Side-chain requirements of a minibinder against a DUF402 protein

A methionine lies on one helix of the chosen site, between an aspartate and a histidine, and close to a second helix rich in alanine. The target is a DUF402 domain-containing protein from Actinomycetospora, possibly a single domain of it, and the binder is a helical protein of 73 residues. All structures and outcomes here come from a structure prediction model, and real binding may differ.

Target sequence: MSPVVSRQLVEVVDTRSATRTLPLAPEQVLEQALDRWHVADRYLRTTVLSPEDPFVLAETCWLVPDHGVRLRRRSPRSGDPSAVTTEIGAVRIVVDGPQWRCTDLLLGLEVAPGRPARVAHDADFAAAVAGGVLSPADADEAMSTVHRVLGELGDARHDLDAWTTSLGIGPVTT

Starting binder: KKEELLFILAKMAVPALNAEPLGYTEEEGKEIYEEFKDEFEEAGVSKERYMKAFSAGSDEAFLILKEIILKVM

Predicted complex (target, then binder):
Amino acid sequence: MSPVVSRQLVEVVDTRSATRTLPLAPEQVLEQALDRWHVADRYLRTTVLSPEDPFVLAETCWLVPDHGVRLRRRSPRSGDPSAVTTEIGAVRIVVDGPQWRCTDLLLGLEVAPGRPARVAHDADFAAAVAGGVLSPADADEAMSTVHRVLGELGDARHDLDAWTTSLGIGPVTT
Amino acid sequence: KKEELLFILAKMAVPALNAEPLGYTEEEGKEIYEEFKDEFEEAGVSKERYMKAFSAGSDEAFLILKEIILKVM
């Protein structure tokens, strides 16, 4: 049984104070300092070292408002480059001055080298729609984003860097 | 009841997009349509379209899930 999603999950990155605020659970948030960040015209890149997950050394995120996605790459403490993970989440991003507010639409894709991307988080997504946390319009947006990105990755022959380069981010695996 | 259909369709649509085995047989799929016939009809989803999506998988099951969410939920 999937956990009940009780509220909309919003991540806030503040580029002036160099912090991010993550939802951890329905009643819990985590504020973290950014170790590195880069504000570009069409995206925001952030890196946090030693995030919540004890197996993760570094987490780098790209927020891409116009494309409705958040890329998240996690480097393992093992240092094995083949164990780096990549997720692409459907999100809605509103930029207000230094603040980038990223609403998590829950549905996403898991990306592995040389393999088709996989749709992920469907149980949490379905629970959120059933519970009214995601409106039908939110759900439609999430599903459309994932469907579009899946097709774009397929057109790029599952080459993540080719896809991110097409977005104007440049390569993310190098 | 609508919530139940949502979880059932997600268990069809997502494995289909992932090229993974569905969790339901063709006969179970037929029973699901008849159990939720009112919901499928409210969304304008014919049995023929649903059964085609169930057997072929891929994009069509995902599109049916979207229509159920928009029109029934």

The binder's first helix lies along the target's Asp122 to Ala130 and reaches a strand carrying Arg118 and Val119. Its fourth helix covers the methionine, Met143, together with Asp140 and His147. Every residue numbered above 100 belongs to the target, and every mutation is in the binder. Each design is made from and compared with the reference, the best design so far, which is initially the starting binder.

The first design carries Leu70→His, in the fourth helix, where the leucine rests against the target's Pro136 and Asp140. Predicted binding is far weaker. The histidine finds no steady partner, and Leu17 loses contact with Leu150. A flexible aliphatic side chain probably covers the nonpolar proline ring better than a polar imidazole can.

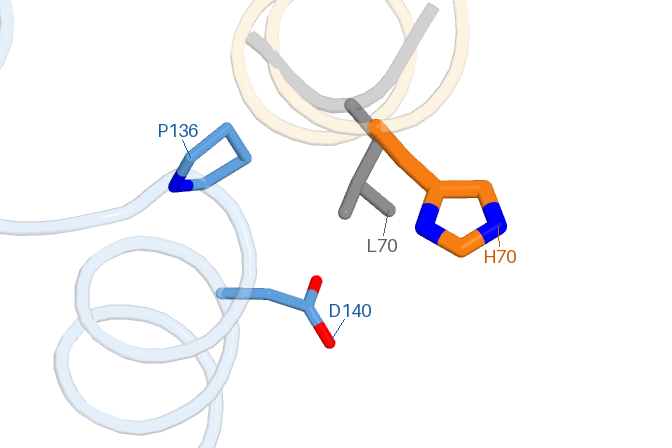
Leu70→His beside Pro136 and Asp140, with the old side chain in gray, the new one in orange and target residues in blue. Here and below, any dashes link polar atoms that lie close in one sampled model; the text counts only contacts that most of the models share.

The next design combines Leu17→Gln, Asn18→Met, Glu20→Tyr and Leu65→Gln. In the reference, Leu17 touches Val119 and Leu150, Asn18 lies against Arg118 and hydrogen-bonds to the Val119 backbone, Glu20 forms a salt bridge with Arg118, and Leu65 meets Met143. The design scores far below the reference, and the model cannot place it reliably. Removing both hydrophobic and polar anchors may be responsible, but their shares cannot be separated.

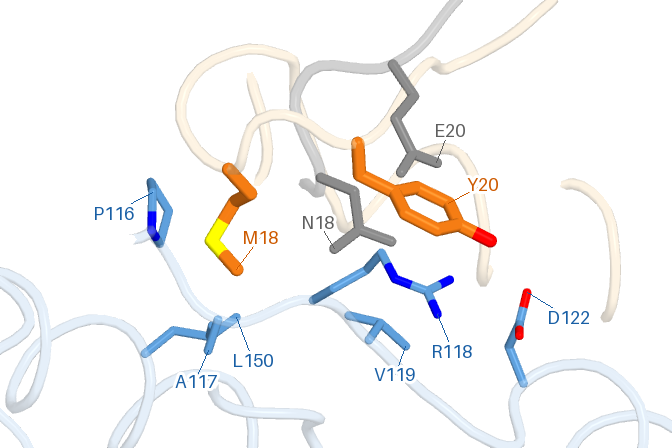
Asn18→Met and Glu20→Tyr near the target's Arg118, Val119 and Asp122.

Leu6→Ala, Glu20→Tyr, Phe62→Met and Leu65→Asp are then made together. Leu6 covers Ala126, Val129 and Ala130, and Phe62 contacts Leu107, Met143 and His147, while Glu20 and Leu65 meet Arg118 and Met143 as before. This is a much poorer predicted binder, again with no dependable position on the target. Trimming Leu6 and putting a charge beside Met143 are plausible costs, though neither is isolated.

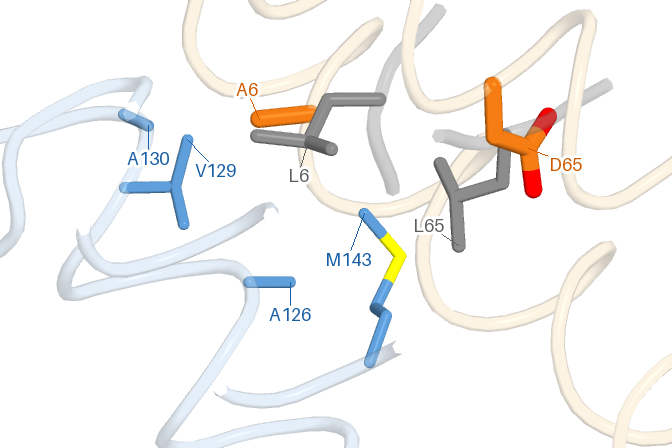
Leu6→Ala and Leu65→Asp with the target's Ala126, Val129, Ala130 and Met143.

Leu6→Phe alone enlarges the residue that lies over Ala126, Val129 and Ala130. Computed binding goes down sharply. The ring touches Phe125 and Val129 but neither alanine, and the contact between Leu17 and Leu150 disappears. This shallow patch appears to need a particular shape as well as hydrophobicity.

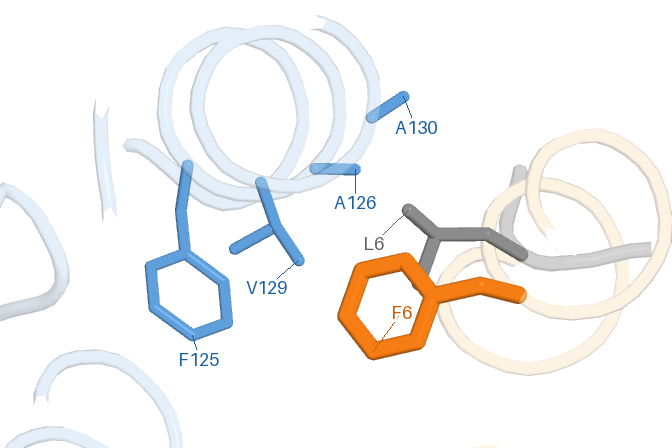
Leu6→Phe among the target's Phe125, Ala126, Val129 and Ala130.

Another design introduces Asn18→Gln, Leu63→Thr, Leu65→Phe and Met73→Arg. Asn18 binds the Arg118–Val119 strand and Leu65 touches Met143, whereas Leu63 only grazes His147 and Met73 only brushes Ala130 and Pro136. Predicted binding is essentially unchanged, and the reference stays. Gln18 preserves the hydrogen bond to the Val119 backbone and Arg73 lies on Pro136, but Thr63 and Phe65 make no lasting contact. Along the first helix, Leu6 loses packing while Ala10, Lys11 and Leu17 gain some, so the changes may offset one another.

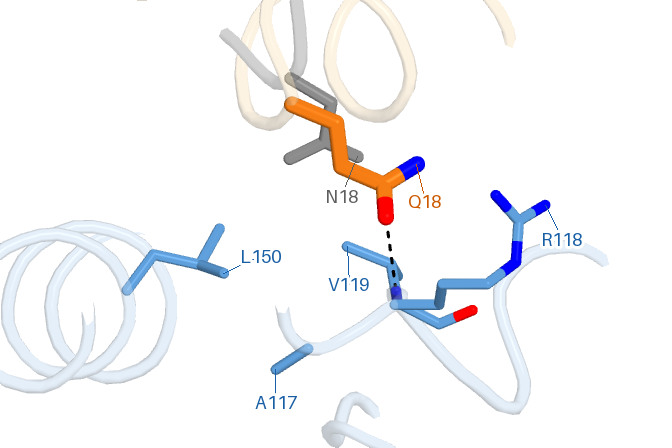
Asn18→Gln beside the target's Arg118 and Val119, with the old binder laid onto the new pose.

Val14→Leu, Asp59→Ser, Ile69→Arg and Leu70→Met follow as a group. Val14 sits on Val119 and Asp122, Asp59 hydrogen-bonds to His147, Ile69 touches Pro136 and Ala139, and Leu70 touches Pro136 and Asp140. The result scores far below the reference. The binder shifts, so that Leu14 meets Phe125, Ser59 bonds to Asp140, Arg69 reaches the backbone of Ala130 and Gly131, and Met70 has no stable partner. The new hydrogen bonds apparently do not compensate for the original fit.

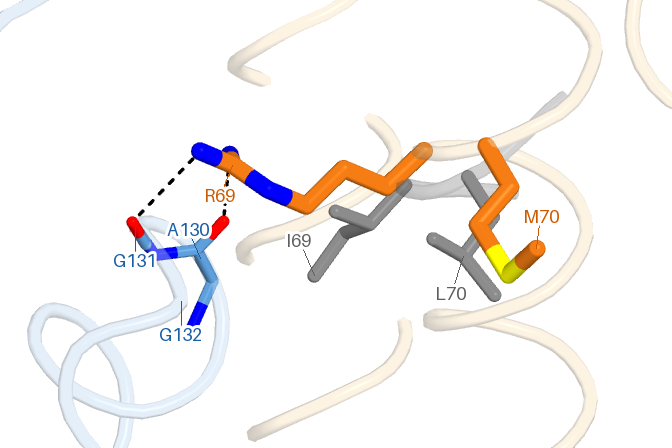
Ile69→Arg and Leu70→Met with the target's Ala130, Gly131 and Gly132, the old binder laid onto the new pose.

Phe62→Gln replaces the aromatic ring that contacts Leu107, Met143 and His147 with a polar amide. The design is a far better predicted binder and becomes the reference. Gln62 keeps only His147, but in the first helix Ala10 now packs against Phe125 and Ala126, and Lys11 forms a salt bridge with Asp122. Some contacts lapse, including Leu6 with Ala126 and Leu17 with Leu150. The smaller residue may let this binder settle differently, although the contacts do not fully explain the gain.

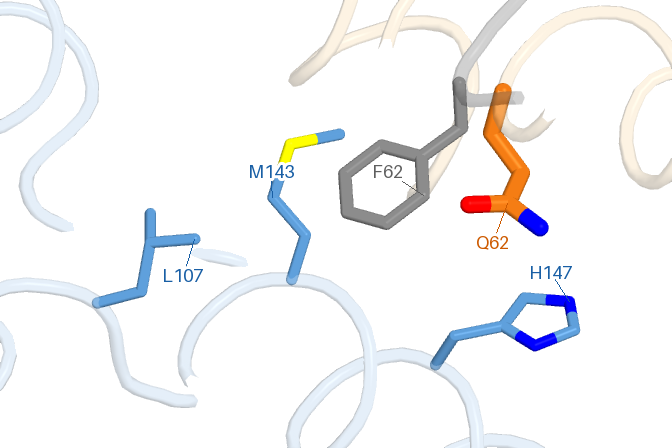
Phe62→Gln beside the target's Leu107, Met143 and His147.

On this background, Leu6→Asp alters a residue that now touches Val129 and Ala130. Predicted binding is much weaker. Asp6 retains only Ala130, while Ala10 picks up Val129. A short, charged side chain probably covers this nonpolar patch poorly and sheds water without finding a partner.

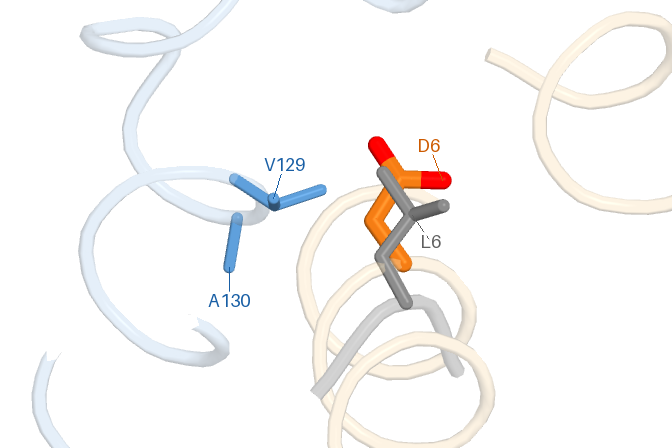
Leu6→Asp opposite the target's Val129 and Ala130.

The following design contains Glu3→Val, Ala10→Tyr, Asn18→Val and Ile69→Leu. Ala10 faces Phe125 and Ala126, and Asn18 bonds to the Val119 backbone. Glu3 is only marginally in contact with Ala130, as is Ile69 with Val129 and Met143. Computed binding goes down steeply, and no trustworthy complex emerges. Crowding at position 10 and the loss of a polar side chain at 18 are both possible causes.

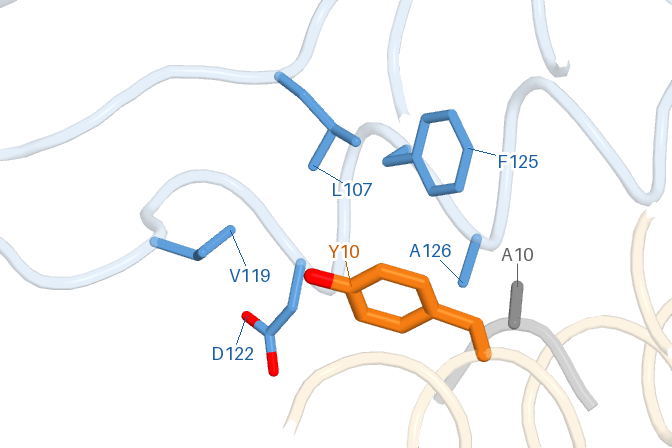
Ala10→Tyr near the target's Asp122, Phe125 and Ala126, with the variant laid onto the earlier design's pose.

Ala10→Trp changes only the small residue facing Phe125 and Ala126. The design is a far poorer predicted binder. Trp10 keeps both partners and reaches Met143, and Gln62 gains a hydrogen bond to His147. However, Phe7 leaves Ala127 and Ala130, and the Lys11 salt bridge breaks. The bulky indole seems to disturb the close approach of the first helix.

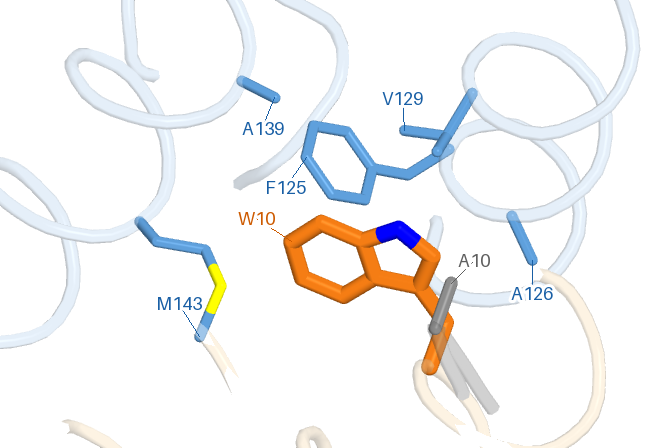
Ala10→Trp among the target's Phe125, Ala126 and Met143.

Val14→Gln acts one turn further along that helix, where the valine lies against Val119 and Asp122. This design scores far below the reference. Gln14 touches the same residues, while Phe7 loses Ala130, Lys66 packs less closely on Asp140 and Ile69 gains Met143. These small changes explain little, but a compact nonpolar group may suit Val119 better than a long amide.

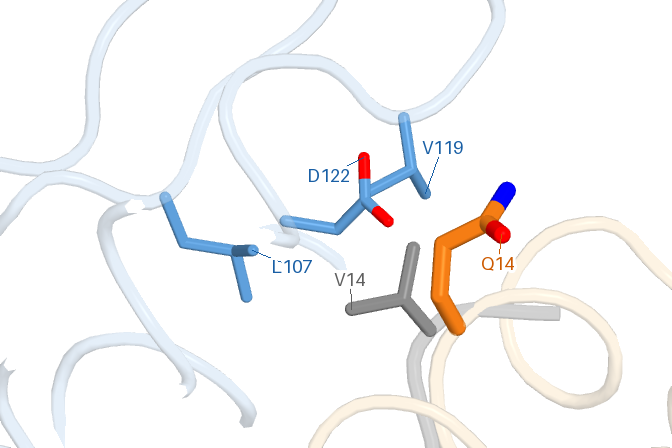
Val14→Gln beside the target's Leu107, Val119 and Asp122.

In the fourth helix, Lys66→Val replaces a residue that lies across Met143, forms a salt bridge with Asp140 and hydrogen-bonds to Ser144. Predicted binding is far weaker. Val66 keeps Met143 alone, and His147 exchanges its hydrogen bond with Asp59 for one with Gln62. Lysine probably suits this position because its hydrocarbon stem covers the methionine while its charged tip reaches the polar neighbors.

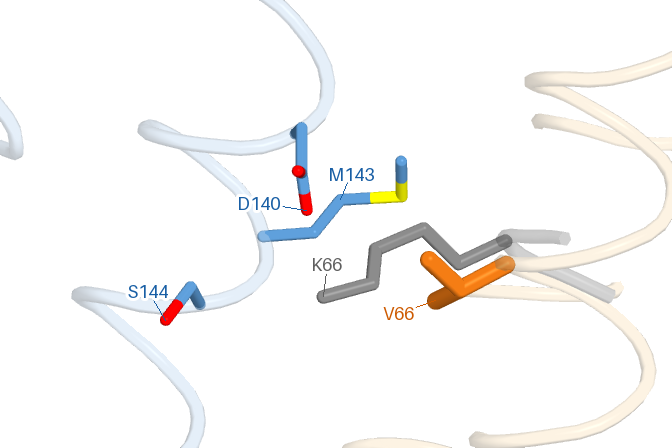
Lys66→Val with the target's Asp140, Met143 and Ser144.

A further design joins Phe7→Tyr, Pro15→Ala, Phe36→His and Gln62→Phe. Phe7 spans Ala126, Ala127 and Ala130, Gln62 touches His147, and neither Pro15 nor Phe36 has a steady target contact. It scores above the reference and replaces it, carrying all four mutations forward. Tyr7 lies on Ala126 and Ala127, while Ala15 and His36 remain out of contact. The restored Phe62 meets Met143 and His147, Leu17 regains Leu150, and the Lys11 salt bridge persists. Removing a proline could make the first helix more regular, but no mutation can be credited individually. Since leaving Phe62 helps earlier and returning to it is compatible with a gain here, its effect seems to depend on the rest of the binder.

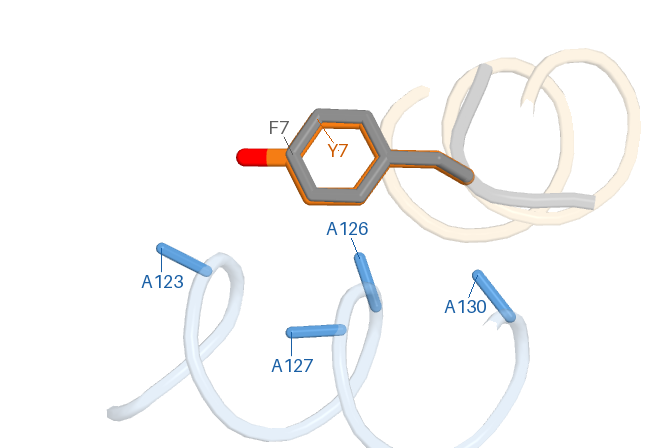
Phe7→Tyr over the target's Ala123, Ala126, Ala127 and Ala130.

Lys11→Ser shortens the residue that rests on Ala126 and pairs with Asp122. Computed binding stays about level, and the mutation is not retained. Ser11 scarcely reaches Ala126 and the salt bridge is gone, while Tyr7 gains Ala130. The ion pair therefore seems dispensable, perhaps because water competes for both charges.

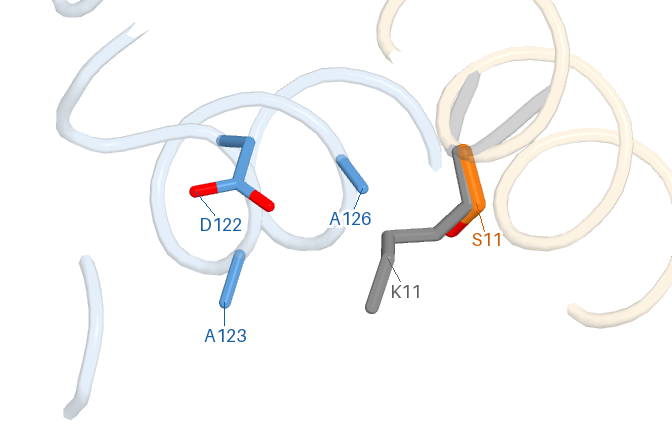
Lys11→Ser near the target's Asp122, Ala123 and Ala126.

Ala10→Val, Lys11→Arg, Asn18→Glu and Asp59→His are also tested together. The original residues contact, respectively, Phe125 and Ala126, Asp122 and Ala126, the Arg118–Val119 strand, and His147. The design scores about the same as the reference, which is kept. Val10 extends to Val129, Arg11 maintains the Asp122 salt bridge, and His59 still hydrogen-bonds to His147. Glu18 keeps the bond to the Val119 backbone and adds a salt bridge with Arg118. Each replacement preserves its predecessor's role, which probably explains the tolerance.

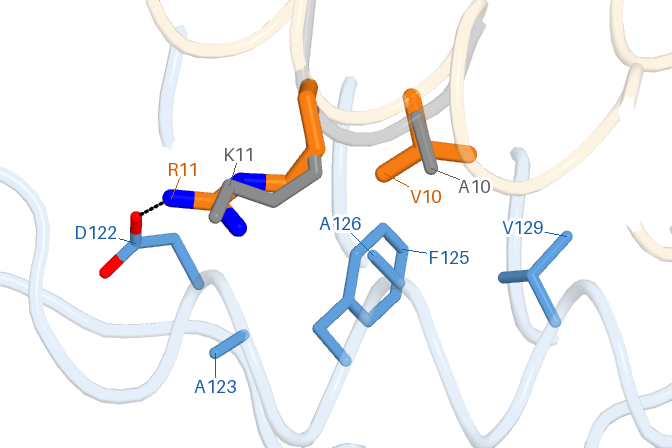
Lys11→Arg and Ala10→Val beside the target's Asp122, Phe125, Ala126 and Val129.

The best design overall is thus the one that introduces Tyr7, Ala15 and His36 and restores Phe62. It differs from the start only by Phe7→Tyr, Pro15→Ala and Phe36→His, yet it is a far better predicted binder, with a confidently modelled interface.

Final binder: KKEELLYILAKMAVAALNAEPLGYTEEEGKEIYEEHKDEFEEAGVSKERYMKAFSAGSDEAFLILKEIILKVM

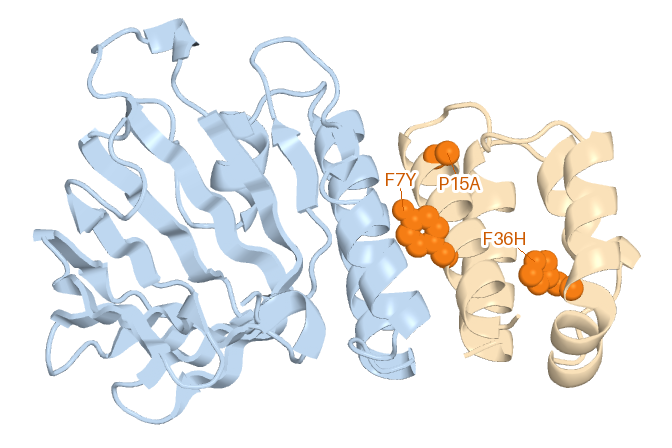
The final complex, with the target in pale blue, the binder in pale orange and side chains that differ from the start as orange spheres.

Against this target, the predictions favor a first helix that fits closely over the alanine-rich surface. That means leucine at binder position 6 against Val129 and Ala130, a small residue at 10 opposite Phe125 and Ala126, and valine at 14 on Val119. The best design also has tyrosine at 7, alanine at 15 and histidine at 36, supported only as a group. Leu17 and Glu20 contact Leu150 and Arg118 but are never tested alone. At 18, asparagine, glutamine and glutamate all preserve the bond to the Val119 backbone, and position 11 need not be charged.

In the fourth helix, the predictions favor lysine at 66, spanning Asp140, Met143 and Ser144, and leucine at 70 over Pro136. Beside His147, position 59 accommodates aspartate or histidine, and position 62 takes glutamine or phenylalanine according to context. They argue against a ring or a negative charge at 6, a large aromatic at 10, a long polar residue at 14, a short nonpolar one at 66 and histidine at 70.